Researcher: A phenylalanine stands out in the arginine-rich tail of this target, a ribosome hibernation promoting factor from Pelagicoccus, or possibly one domain of it.

The target sequence is: MNRIIISCNHFEITDSIKSFVHMKFRRLFHHYEDMIRIRVELTLDSGKASEKRFQARALIELRGPDIVANAESENAYAALDAIFDKAERQLRHRVRLARHKRERVIHRLRRSARMPRAFRQLLPA

The 75-residue minibinder starts as: SDLSDFEFGELIVILLSDLLRAAKDAKDSDEDKKQFKKLIKAIKADPEAKKAVKEYIKESGKYDKYMEEVKRMLQ

Modelled complex:
Amino acid sequence: MNRIIISCNHFEITDSIKSFVHMKFRRLFHHYEDMIRIRVELTLDSGKASEKRFQARALIELRGPDIVANAESENAYAALDAIFDKAERQLRHRVRLARHKRERVIHRLRRSARMPRAFRQLLPA
Amino acid sequence: SDLSDFEFGELIVILLSDLLRAAKDAKDSDEDKKQFKKLIKAIKADPEAKKAVKEYIKESGKYDKYMEEVKRMLQ
């Protein structure tokens, strides 16, 4: 299992929060092979309105560009749930785009008169 | 041609970046590295392709590490 790193600012992390984060986010490693590490940050900001009191941030480290998700809530678990949903949606979209993009890119390049002959002959089938 | 200069450069960089990623995931076999180098060489040997890649690099935004490596190889 790769690494899930959790930090809490301005309050102490509980075993309940740790378990929640690990249970939700570990599933991403099983479904997305490009994943290196997940960093989850949860911050209590008592100076903000109650619905923004907890701020969660997820940084998904991939072999490609990182994914960042942010959310705010009055409830720590709701904020964590929101960043998970956002991160998962972004990951799913990226995987779908990457698969379709390679196939479409090859198709468009093979059909273009601009494609160098030497390059075309070297492309995978 | 059915591709603009920018589209041609974009598609080349995207494809090579994805192929580099795939080659790295396959633990960098010598054969895959040789094939990738031939592809890079073929693009660099073609003035129109090289120009299109150069224009894309100048205009494009944030990159992943494989895209940046490919862009460096093609400069």

Modeller: Nothing here is measured: the structures are predictions, and every effect on binding reflects how a model rates the interface. Each variant is compared with the template, the best design so far. The starting binder has no reliable placement on the target.

Researcher: What does the binder swap Ser1Gln do?

Modeller: Predicted affinity is about unchanged. Neither version of this terminal loop residue gives a convincing complex, and Ser1 stays.

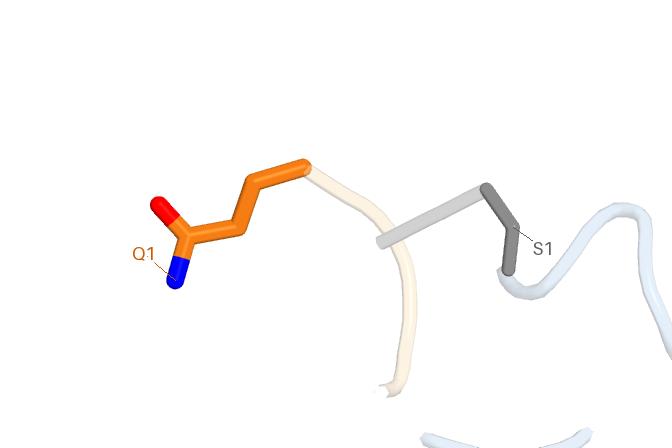
Ser1Gln, with the old side chain gray and the new one orange; target residues, blue in these close-ups, are too distant to appear. In every panel, a dashed line is a polar contact in that particular model; the discussion ignores those that don't recur across predictions.

Researcher: And Asp18Leu, in the first helix?

Modeller: It outperforms in silico and becomes the template. A defined complex appears, with Leu18 against the target's helical Ala98, Lys101 and Arg102. Lysine and arginine have long hydrocarbon stems, which probably suit leucine despite their charged tips.

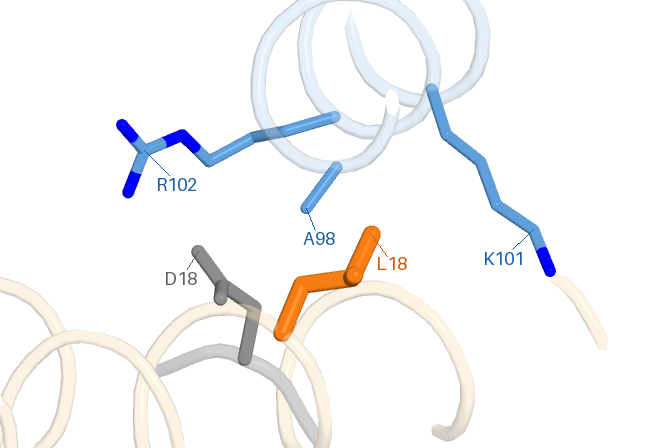
Asp18Leu with the target's Ala98, Lys101 and Arg102.

Researcher: What about Asp2Lys, Asp25Ser and Ala42Leu together?

Modeller: That is a large predicted loss, with no dependable pose. In the template, Asp2 hydrogen-bonds to the target's Ser112 and Ala113 backbone, Asp25 grazes its His31 and Glu33, and Ala42 meets its Phe119. Charge reversal or crowding could be responsible, but the swaps cannot be separated.

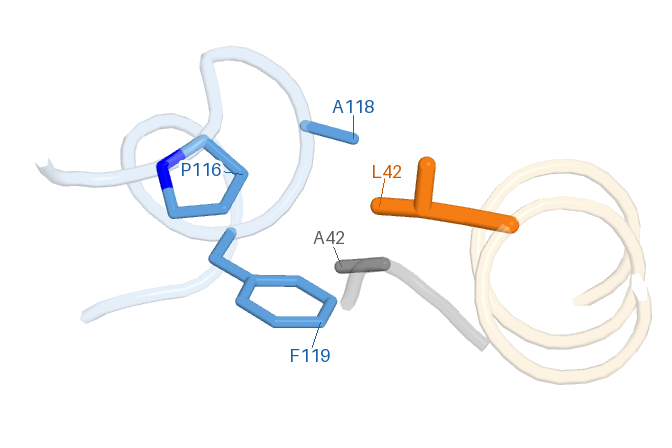
Ala42Leu with the target's Pro116, Ala118 and Phe119.

Researcher: How does Leu19Phe fare?

Modeller: It is far less likely to bind, by the model. Leu19, in the first helix, rests on the target's Arg102, and with the ring the binder's placement becomes uncertain. Phenylalanine may fit poorly among this template's side chains.

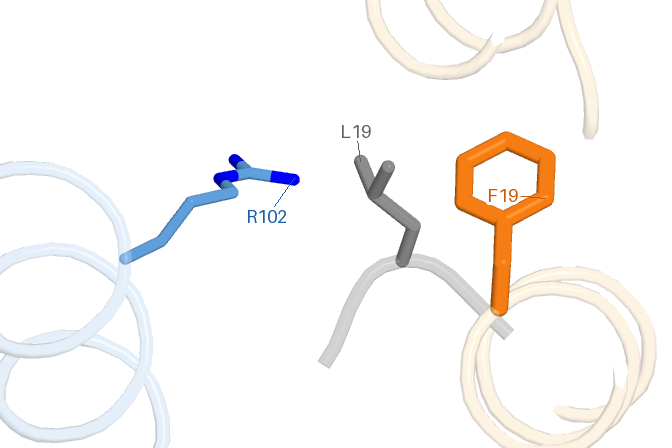
Leu19Phe with the target's Arg102.

Researcher: And Ile12Met, Leu19Phe and Ala49Thr combined?

Modeller: Predicted affinity is higher, and all three carry forward. Met12 keeps isoleucine's contact with the target's Phe119 and adds Leu109. Thr49, in the third helix, lies against Phe119, which alanine only brushed. Phe19 reaches the target's Pro124 as well as Arg102. Nonpolar contact spreads elsewhere too, though two backbone hydrogen bonds to the target's Arg114 go. Since Phe19 alone was a predicted loss, one or both partners seem to compensate for it or accommodate it.

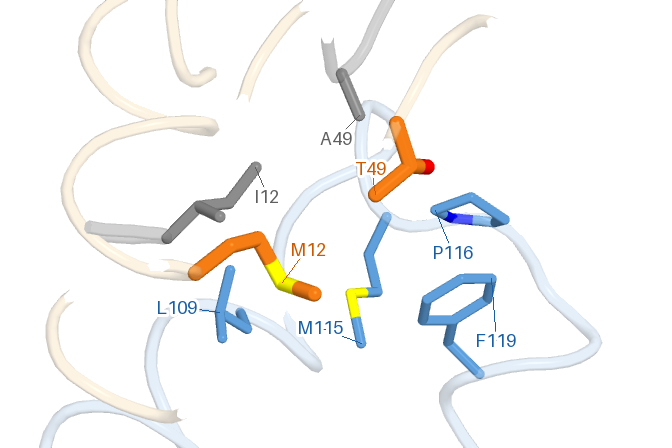
Ile12Met and Ala49Thr with the target's Leu109, Met115, Pro116 and Phe119.

Researcher: What happens with Leu18Tyr, Ala22Tyr and Ala26Pro?

Modeller: The variant underperforms badly in silico and cannot be placed reliably. Leu18 lay against the target's Lys101 and Arg102, while Ala22 skimmed Arg102, and Ala26 skimmed the target's His30 and His31. Two tyrosines may crowd the helix face, or proline may distort the following loop.

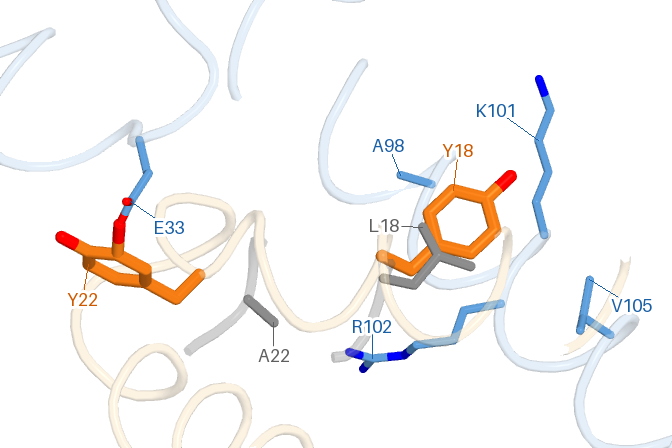
Leu18Tyr and Ala22Tyr with the target's Glu33, Ala98, Lys101, Arg102 and Val105.

Researcher: And Leu39Lys, in the second helix?

Modeller: It is predicted to destabilize the complex severely. Leu39 touches the target's Leu123, and with lysine no trustworthy pose remains. A charge is probably costly in that greasy contact.

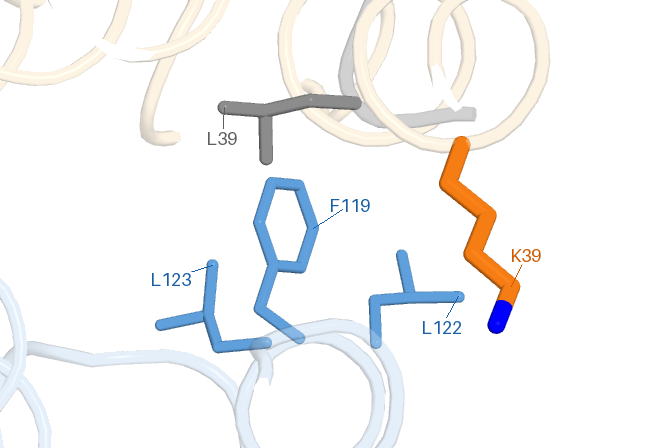
Leu39Lys with the target's Phe119, Leu122 and Leu123.

Researcher: What of Asp25Leu, at the end of the first helix?

Modeller: It is a predicted gain and joins the template. Aspartate only grazed the target's His31 and Glu33, whereas leucine settles against its Asp34 and the strand residue Leu62. The binder's Lys24 also gains backbone hydrogen bonds with Glu33 and Asp34, and a salt bridge to Glu33. Trading a negative charge for a nonpolar group plausibly lets the helix approach this acidic loop.

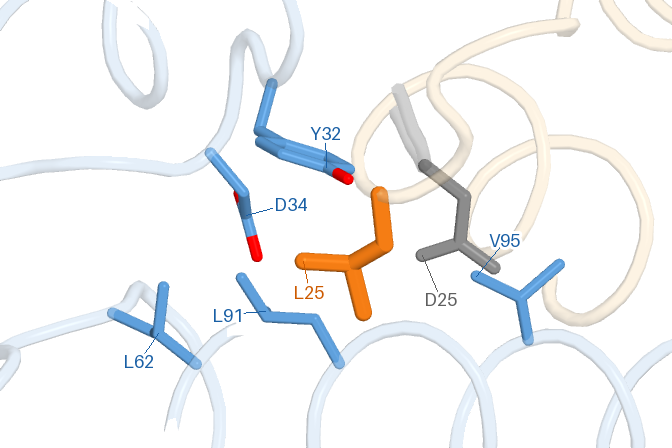
Asp25Leu with the target's Tyr32, Asp34, Leu62, Leu91 and Val95.

Researcher: How about Phe8Tyr?

Modeller: Predicted affinity is lower. Phe8, early in the first helix, nestles among the target's Leu109, Arg114, Met115 and Pro116. Tyrosine loses the last two, although the binder's Leu3 and Ser4 regain backbone hydrogen bonds to Arg114. The hydroxyl may leave the ring too long or polar for this niche.

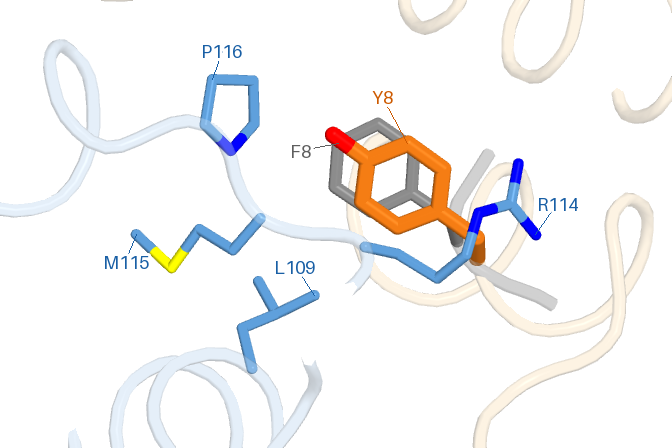
Phe8Tyr with the target's Leu109, Arg114, Met115 and Pro116.

Researcher: And Lys27Pro, Asp32Glu and Lys65Ala together?

Modeller: The model finds binding much less likely and offers no firm pose. Lys27 lay along the target's His31 and Tyr32, Asp32 formed salt bridges with its Arg99 and Arg102, and Lys65 touched its Arg63. Proline may strain the loop, or glutamate's extra length may misplace the charge, but this variant cannot assign blame.

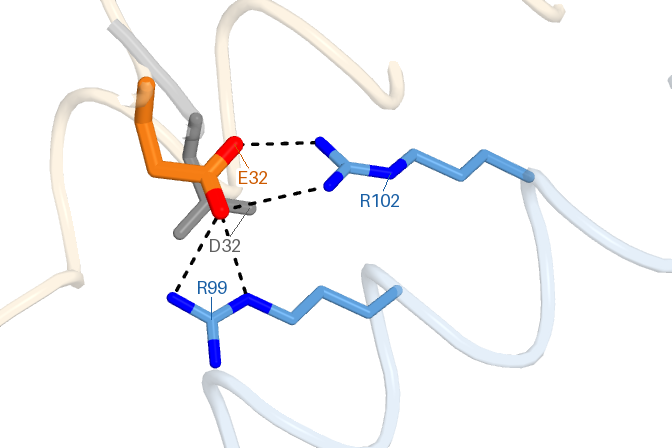
Asp32Glu with the target's Arg99 and Arg102.

Researcher: What do Leu11Asn, Ala26Trp and Asp46Leu do?

Modeller: They bring a steep predicted loss and an unresolved complex. Leu11 sat against the target's Val105, Arg108 and Leu109, with the loop residues Ala26 on its Val95 and Asp46 on its Phe119. Polar asparagine on a nonpolar patch is one suspect, and bulky tryptophan is another.

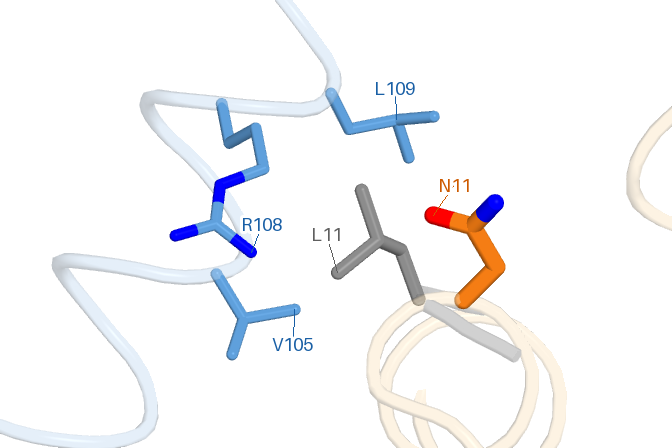
Leu11Asn with the target's Val105, Arg108 and Leu109.

Researcher: And Phe8Trp?

Modeller: It underperforms heavily in silico, leaving the binder without a credible position. Taken with the tyrosine result, this suggests that the niche between the target's Leu109 and Pro116 has little room beyond a phenyl ring.

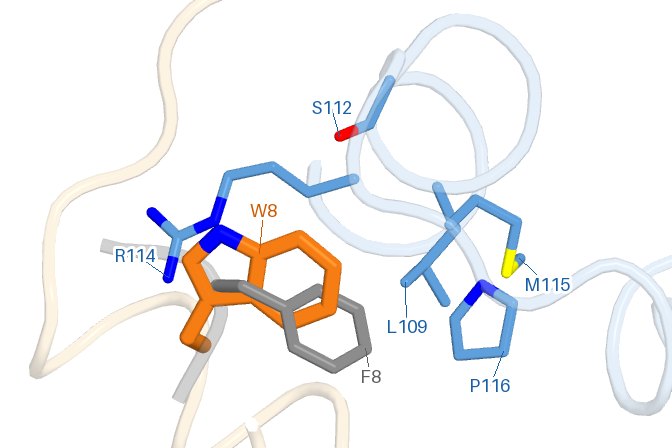
Phe8Trp with the target's Leu109, Ser112, Arg114, Met115 and Pro116.

Researcher: How does Leu25Phe compare?

Modeller: It is less likely to bind, by the model. The ring meets the target's Tyr32 and Val95 instead of Asp34 and Leu62. The binder's Arg21 gains a salt bridge to Asp34, but Lys24 loses its bonds to the target's Glu33, and Leu18 leaves its Ala98. The larger side chain seems to shift the helix, so Leu25 stays.

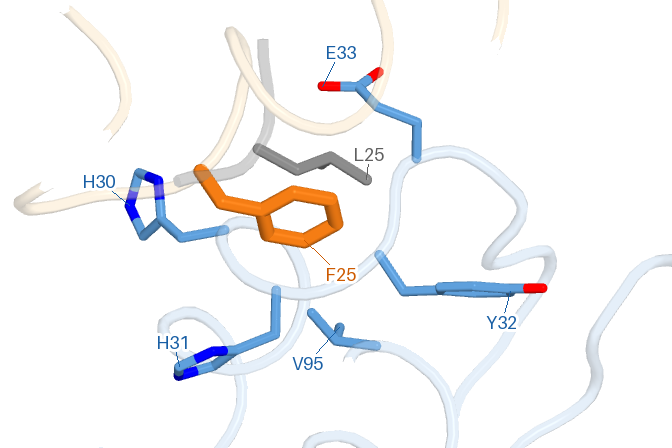
Leu25Phe with the target's His30, His31, Tyr32, Glu33 and Val95.

Researcher: What about Asp2Tyr, in the terminal loop?

Modeller: Predicted affinity falls sharply, and the pose becomes unreliable. Asp2 hydrogen-bonds to the target's Ser112 and Ala113 backbone. A small acid probably suits this end of an arginine-rich helix better than a neutral ring does.

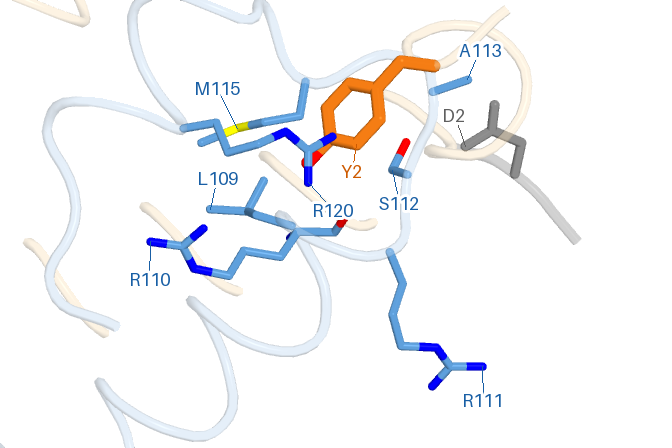
Asp2Tyr with the target's Leu109 through Ala113, Met115 and Arg120.

Researcher: And Lys65Ala alone, in the fourth helix?

Modeller: It is predicted to stabilize the complex and enters the template. Both residues touch the target's Arg63, so the contacts do not explain the gain, though relief of charge repulsion might. The earlier triple's loss therefore points toward Lys27Pro, Asp32Glu or both.

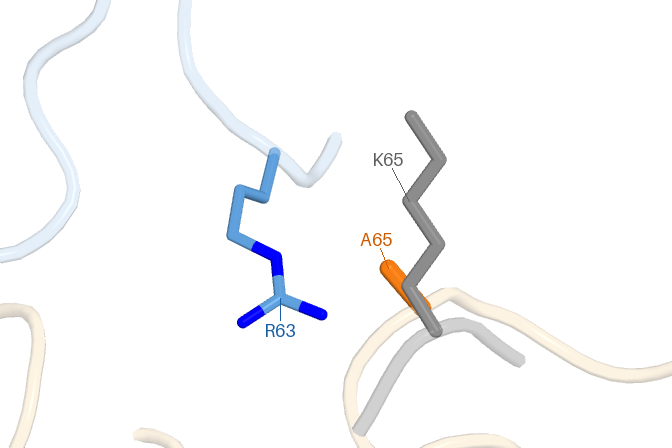
Lys65Ala with the target's Arg63.

Researcher: What does Tyr66His do next door?

Modeller: It comes out about even in silico, so Tyr66 stays. Histidine keeps the hydrogen bond to the target's Asp34 but loses tyrosine's packing there, and the binder's Leu25 slips off the target's Leu62. Either polar ring seems adequate.

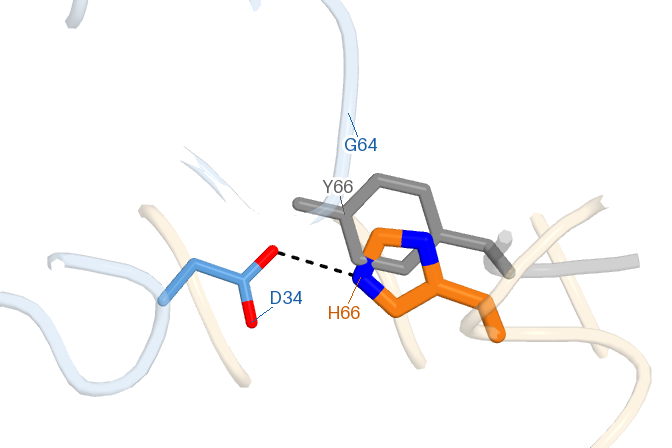
Tyr66His with the target's Asp34 and Gly64.

Researcher: And Leu3His?

Modeller: That is a major predicted loss, with no secure placement. Leu3, in the terminal loop, leans on the target's Arg108 and Ser112. A polar ring probably covers the arginine's stem less well.

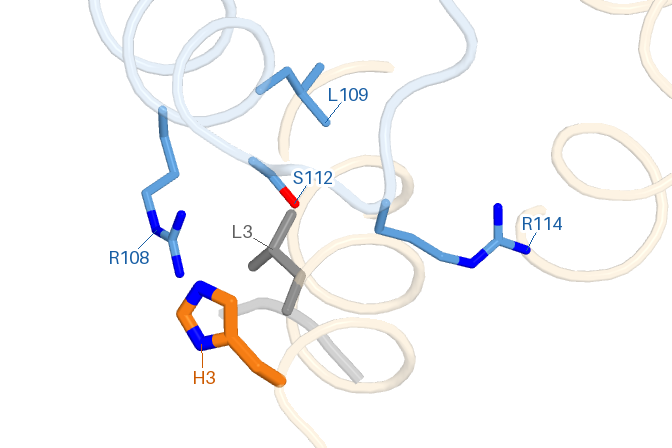
Leu3His with the target's Arg108, Leu109, Ser112 and Arg114.

Researcher: Which design comes out best overall?

Modeller: The one carrying Ile12Met, Asp18Leu, Leu19Phe, Asp25Leu, Ala49Thr and Lys65Ala. It far outperforms the start in silico, and its interface is confidently predicted.

Its sequence is: SDLSDFEFGELMVILLSLFLRAAKLAKDSDEDKKQFKKLIKAIKADPETKKAVKEYIKESGKYDAYMEEVKRMLQ

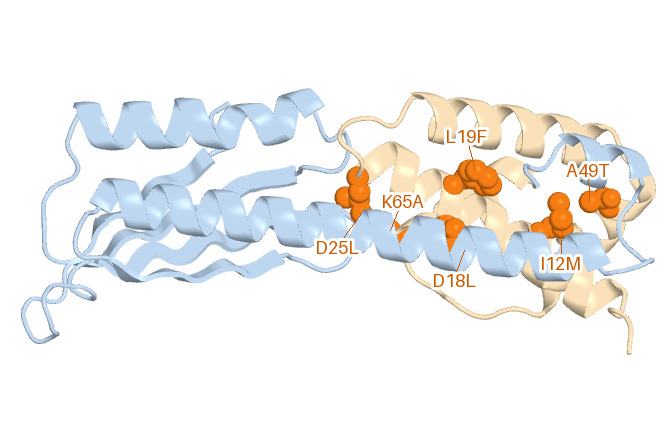
The final complex, with the target pale blue, the binder pale orange and the side chains that differ from the start as orange spheres.

Researcher: So what does this target want from a binder?

Modeller: The predictions favor a nonpolar stripe along the binder's first helix, with Phe8, Leu11, Met12, Leu15 and Leu18 covering the target from Ala98 to Pro116, including its lysine and arginine stems. Met12, Ala42, Ile43 and Thr49 gather around the target's Phe119, while leucines at binder positions 3, 25 and 39 meet its Arg108, Leu62 and Leu123.

Polar anchors complete the modelled interface: Asp2 at the target's Ser112, Asp32 at its Arg99 and Arg102, and Lys24 and Tyr66 at its Glu33–Asp34 loop.

On the binder, the predictions argue against rings larger than phenylalanine at 8, aromatic rings at 2, 3 and 25, aspartate at 18 and 25, and lysine at 39 and 65. They support Phe19 only in company with Met12 and Thr49.